The target is a response regulator from Verrucomicrobiota, or possibly one domain of it.

Target sequence: MRVLVADDDRDMAAALADCVQACGHEVVDTVTSGGLAVIQSFARHAPDAVLLDILMPRCNGLTVCHALLSRAPKTRVIFISGSVDRVHPFVESCGSVACLSKPVSLIELRAALDAPAE

Starting binder: QSIIRILASLLFEAAENGEEEEARTAARALDGYKAERPSERTRRFLRRLAQNPDDAREIFREFVAQ

Computed backbone of the complex, before any changes:
């Protein structure tokens, strides 16, 4: 899959990109500059999946997700969360989404990226 | 159904076109829709969108200009 990585922490974004590549997928962009930049990169690259930090400052991950799915409803959105409180009900209301906990394991990431779309 | 999708589409279009003020306005409207107590100005805007979805771009443009 062609994957867009979004996290405002540059070291985390690079680490996630490395994990995506280790899963056998392509990273089309890494975005560290906020939610509007995520939408612009999405429009430019048309990725199959987006790894999106749910708690980015200045970037409301849920708002970004709504925007992406309004244009491309079949896009796989994978939220990356540092919280253990499991916000699945809010995330699941956004359609084709999954949520992974930080630190992201390679096994869990591969499973999320390789999961059947239907 | 329709309001969230309309606002989300307006946000995407504005961001795609590099229209930062419009994108931020759409994002705030989408956030305020979820906040339960939007301003009277925002409530009128949202009601107009719901009643006239085919005119969403024009209604939004007028809202931003205010």

All structures and effects on binding here are a model's informed guesses, computed rather than measured.

## Design 1: A8Y+E16D

Under A8Y+E16D, predicted binding to the target is far worse than for the starting binder, our first template. In the template, binder Ala8 rests against target His66, while binder Glu16 touches target Ala43 and forms a salt bridge with Arg71. Tyrosine needs much more room than alanine, and aspartate holds its charge on a shorter arm. Either could disrupt the fit, but the variant has no reliable docked position to inspect.

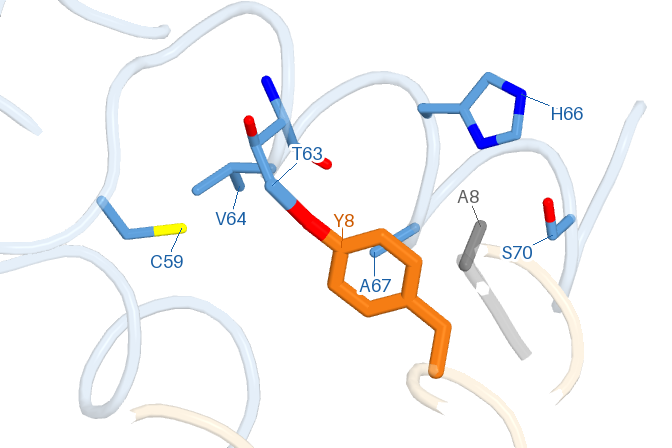
A8Y near target Thr63, His66 and Ala67, with the old side chain in gray, the new one in orange and target residues in blue. Each close-up shows one of several predicted models, with close polar atoms joined by dashes; the text follows the consensus of the predictions, so the two can differ.

## Design 2: F12W+D31N

If you make F12W+D31N in this binder, predicted binding drops sharply. Phe12, on the binder's first helix, fills a largely hydrophobic pocket formed by target Ile39, Phe42, Ala43, Ala67, Leu68 and Arg71. Asp31, on the second helix, hydrogen bonds to target Thr63. The variant's placement is uncertain, but tryptophan may be too big for the pocket, and neutral asparagine may be a weaker partner for the threonine.

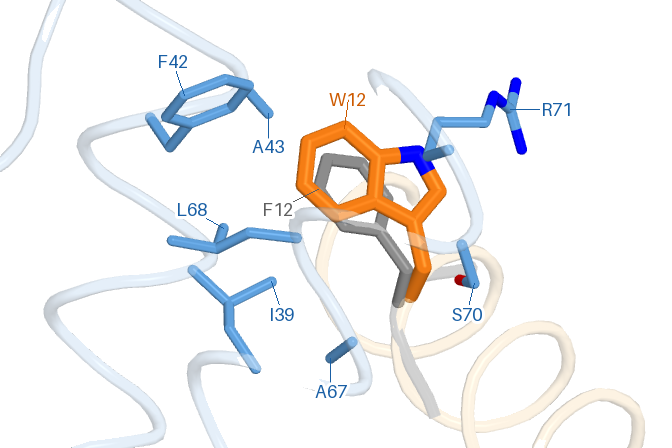
F12W among target Ile39, Phe42, Ala67, Leu68 and Arg71.

## Design 3: F12S+A15M

With F12S+A15M, the binder is expected to bind much less tightly, and it finds no convincing pose. Serine would leave the Phe12 pocket nearly empty. Binder Ala15 lies against target Ile39, close enough for its backbone to hydrogen bond to Gln40, so a long methionine could push the two proteins apart.

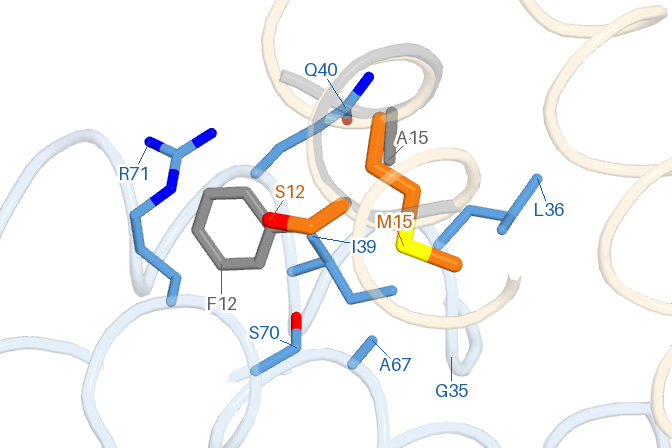
F12S+A15M laid onto the template's pose, near target Ile39, Gln40 and Ala67.

## Design 4: S9H+E16L

The S9H+E16L variant is predicted to be a worse binder than the template. Binder Ser9 only grazes target Ser70, and histidine puts a bulky ring there. Leucine at 16 could still touch target Ala43, but cannot pair with Arg71. Losing that salt bridge is a plausible cost, though without a dependable pose the cause stays open.

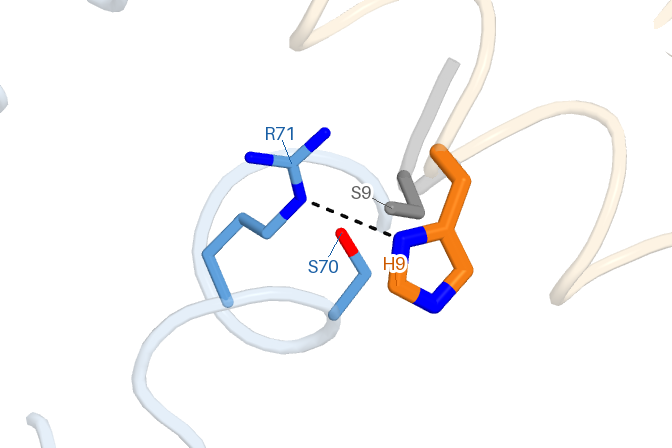
S9H beside target Ser70 and Arg71.

## Design 5: F12Y+N52H

Under F12Y+N52H, predicted binding is essentially unaffected. Binder Tyr12 sits where phenylalanine did, against target Ile39, Phe42, Ala67, Leu68 and Arg71, although the Ala43 contact drops out. The pocket apparently accepts a hydroxyl on the same flat ring. Binder position 52 is in a loop and makes no lasting contact with the target as either residue. We keep the original template.

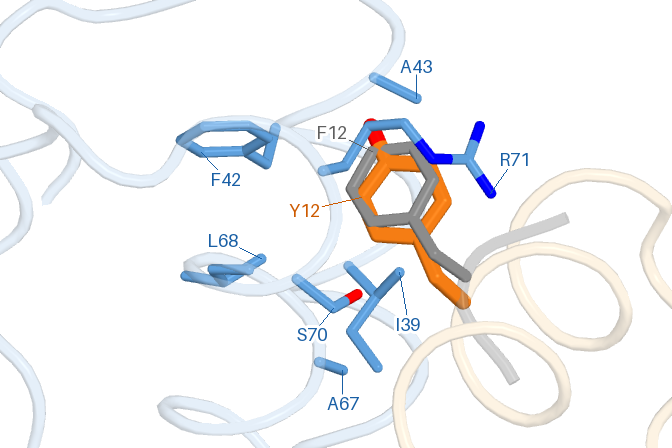
F12Y surrounded by target Ile39, Phe42, Ala43, Ala67, Leu68 and Arg71.

## Design 6: A8V+F12Q

If you make A8V+F12Q, predicted binding goes down a long way, and the model cannot settle on a complex. Valine adds a branch where binder Ala8 meets target His66, and it suits a helix less well. Glutamine replaces the ring at 12 with a flexible polar chain, probably a poor match for target Ile39, Phe42 and Leu68.

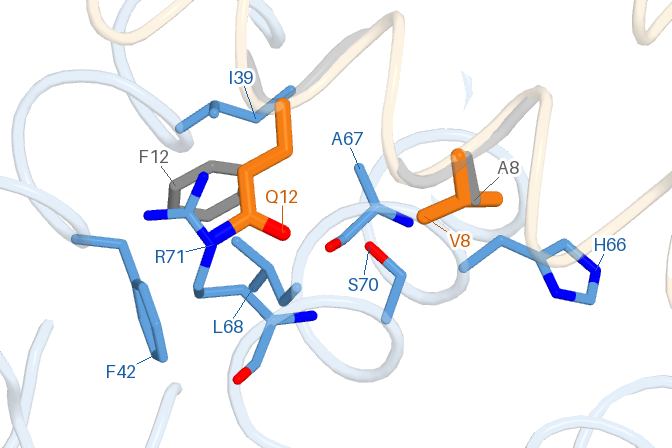
A8V+F12Q laid onto the template's pose, near target Ile39, Phe42, His66 and Leu68.

## Design 7: F12L+E13K

With F12L+E13K, the binder is expected to bind far more weakly, with no clear docking position. Leucine keeps position 12 hydrophobic, but the pocket may need the breadth of an aromatic ring. Binder Glu13 only brushes target Arg71, yet turning it into lysine puts like charges close together, which could also account for the loss.

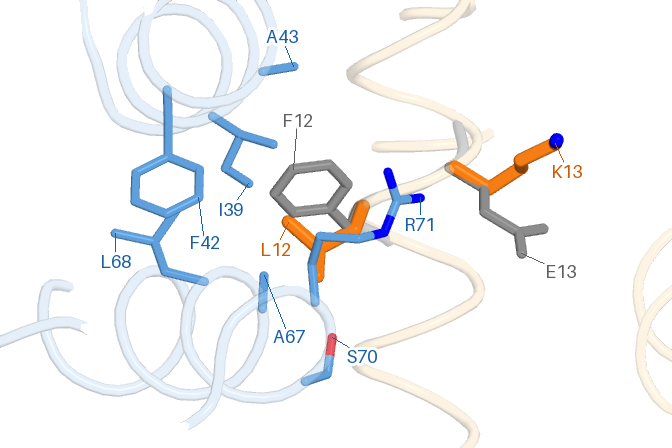
F12L+E13K laid onto the template's pose, near target Phe42, Leu68 and Arg71.

## Design 8: A8Q+L11V

The A8Q+L11V variant comes out as a much worse binder than the template in the prediction. Binder Leu11 lies against target Ile39 and Ala67, next to the aromatic pocket, and the shorter valine may not reach them. Glutamine is another larger replacement for Ala8 facing target His66. The pose is too uncertain to say which matters.

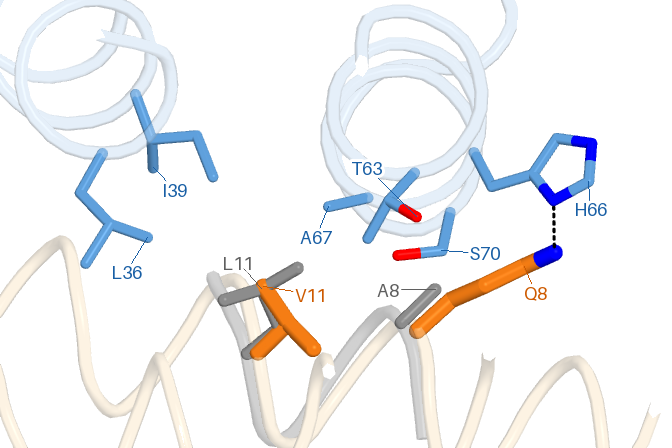
A8Q+L11V near target Ile39, His66 and Ala67.

## Design 9: G18S+A23M

Under G18S+A23M, predicted binding is worse, and the binder's placement becomes unreliable. Gly18 sits in the loop between the binder's first two helices, just within reach of target Gln40, and serine may restrict the turn there. Binder Ala23 nestles against target Leu36. Methionine suits a leucine chemically, but there may be no space for it.

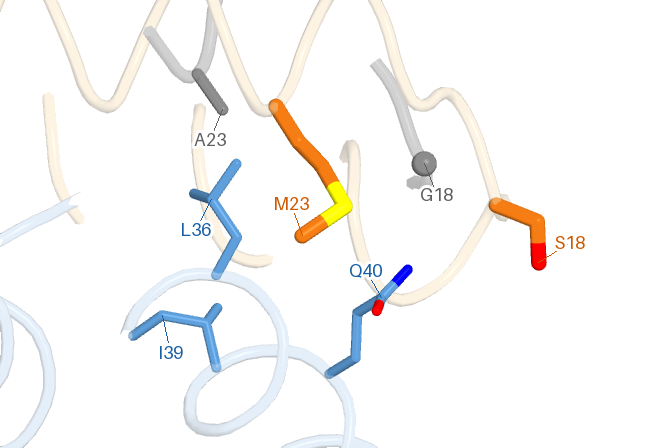
G18S+A23M beside target Leu36, Ile39 and Gln40.

## Design 10: F12Y+R24E

If you make F12Y+R24E, predicted binding goes up. Binder Tyr12 keeps the full set of pocket contacts, this time including target Ala43. Binder Arg24 had only skimmed target Leu36, whereas Glu24 forms a salt bridge with target Arg58, presumably helping to hold the second helix down. Design 5, with F12Y and little change, hints that the charge reversal matters, though R24E is never tested alone. This becomes the template, and both mutations carry forward.

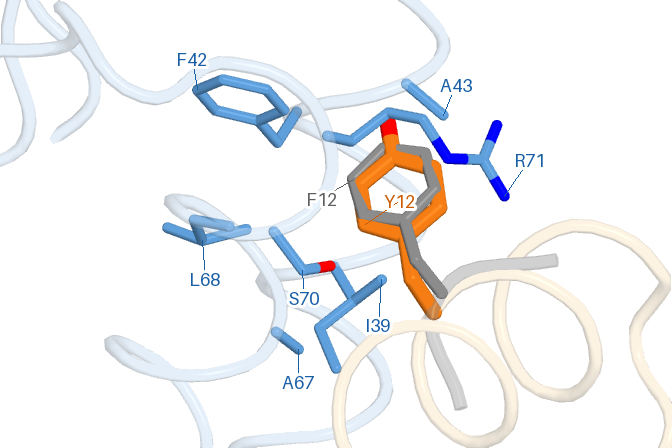
F12Y with target Ile39, Phe42, Ala43, Ala67, Leu68 and Arg71.

## Design 11: L11M+E20N

With L11M+E20N, the binder is expected to bind less tightly than the new template. Binder Met11 keeps target Ile39 and Ala67 and also reaches Thr63 and Val64. However, binder Glu20 had its own salt bridge to target Arg58, and Asn20 merely grazes Leu36 and Gln40. Elsewhere, Glu24 gains contact with target Leu36 and Tyr12 loses Ala43. The extra packing may not make up for the lost charge pair, or methionine may itself disturb the fit.

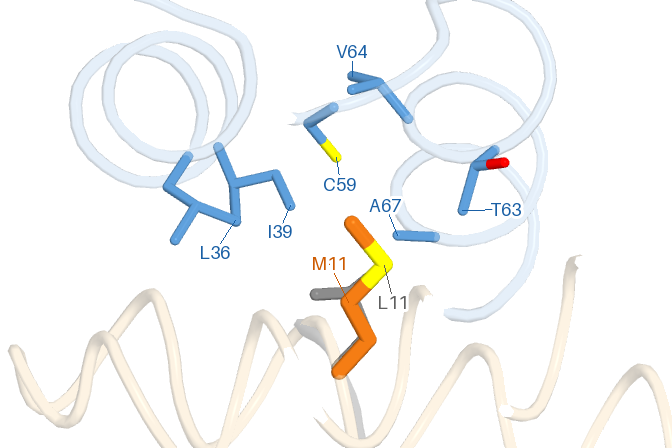
L11M among target Ile39, Thr63, Val64 and Ala67.

## Design 12: A23L+L30I

The A23L+L30I variant is modelled as a far worse binder than the template, with no trustworthy pose. Like methionine earlier, leucine at 23 may crowd target Leu36. Binder Leu30 rests on target Thr63 and His66 in this template. Isoleucine is the same size but branches closer to the backbone, which could spoil that packing.

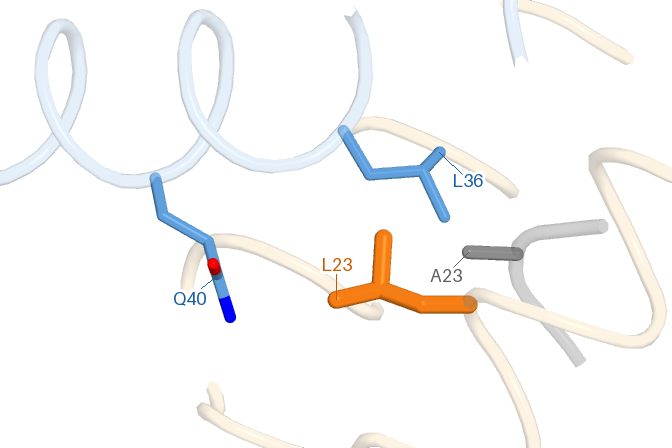
A23L next to target Leu36 and Gln40.

## Design 13: A15Q+K34E

Under A15Q+K34E, predicted binding is much worse, and no well-defined complex emerges. Glutamine brings bulk to the close approach between binder Ala15 and target Ile39 and Gln40. Lys34, in a binder loop, hydrogen bonds to target His66 in the template, and a shorter, oppositely charged glutamate may be unable to keep that bond.

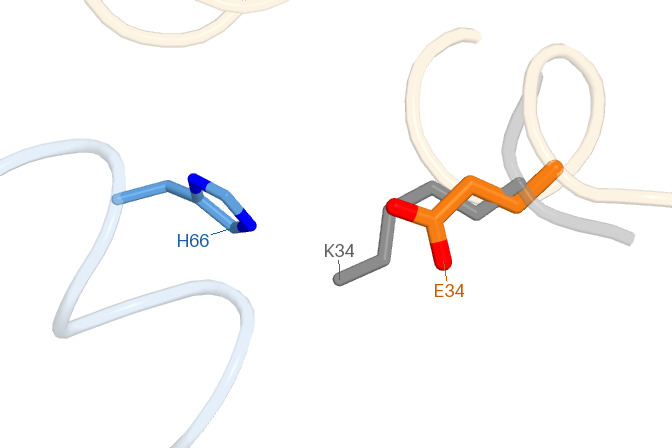
K34E laid onto the template's pose, beside target His66.

## Design 14: A23E+E24D

If you make A23E+E24D, predicted binding falls steeply. Glutamate at 23 puts a larger, charged group against hydrophobic target Leu36. Aspartate at 24 keeps the negative charge, but may fall short of target Arg58. Both explanations are inferences from the template, since the variant does not dock convincingly.

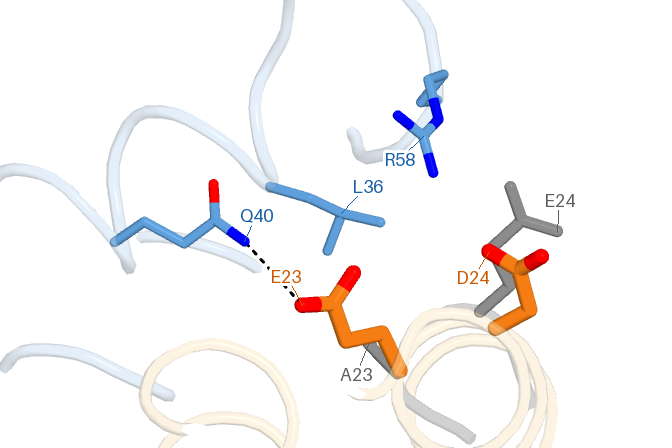
A23E+E24D near target Leu36, Gln40 and Arg58.

## Design 15: A8K+E24D

With A8K+E24D, the binder is expected to bind far less tightly, and its position is again unresolved. Lysine joins tyrosine, valine and glutamine as replacements for Ala8 found in poorly scoring designs. Their chemistries differ but all are larger, suggesting that space beside target His66 is limited. The shortened acid at 24 may also cost the salt bridge to target Arg58.

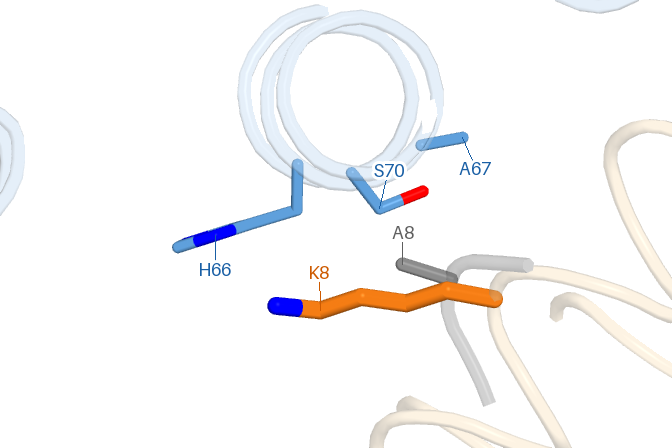
A8K near target His66, Ala67 and Ser70.

## Design 16: S9P+A29L

The S9P+A29L variant is predicted to be a far better binder than the template. Binder Pro9 packs against target Ser70, which Ser9 hardly reached. Position 29, on the second helix, has no persistent target contact as alanine or leucine. Nearby, binder Asp31 gains packing against target Cys59 and hydrogen bonds to Asn60, including its backbone, while Leu30 loses target His66.

Proline often bends a helix, and leucine could alter the binder's internal packing, so either might reseat the second helix. The contacts do not show which is responsible. Both mutations are kept.

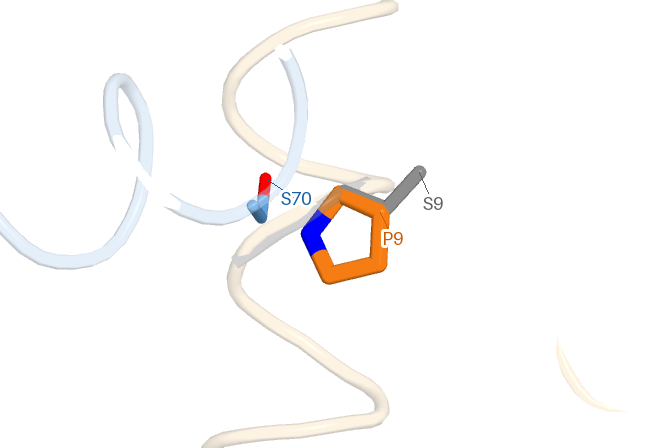
S9P beside target Ser70.

## What this target wants

The best design overall is design 16, which carries S9P+F12Y+R24E+A29L. It has a confidently modelled interface and is predicted to bind far better than the starting binder.

Final binder: QSIIRILAPLLYEAAENGEEEEAETAARLLDGYKAERPSERTRRFLRRLAQNPDDAREIFREFVAQ

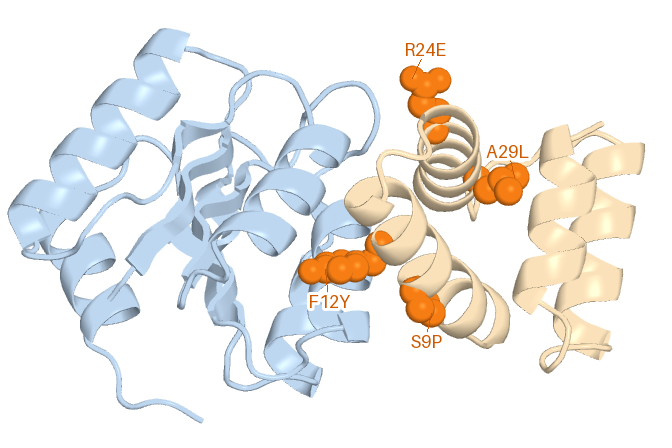
The final complex, with the target in pale blue, the binder in pale orange and the side chains that differ from the start as orange spheres.

The predictions favor phenylalanine or tyrosine at binder position 12, in the pocket lined by target Ile39, Phe42, Ala43, Ala67, Leu68 and Arg71. Hydrophobic residues fill out the interface, with binder Leu11 on target Ile39 and Ala67, Ile4 on His66, Leu30 on Thr63 and Ala27 on Cys59. Where the proteins come close, alanine is favored: binder position 8 against target His66, 15 against Ile39 and 23 against Leu36.

Around this core, the predictions favor acidic side chains. Binder Glu16 pairs with target Arg71, Glu24 pairs with Arg58, and Asp31 hydrogen bonds to Asn60 and Thr63. Pro9 and Leu29 are favored as a pair.

The changes to avoid appear to be enlarging the alanines at 8, 15 and 23, putting tryptophan or a non-aromatic residue at 12, and shortening or neutralizing the acids that face the target's arginines. Every variant carries two mutations, so these preferences are patterns across designs, and the effect of each single mutation remains an inference.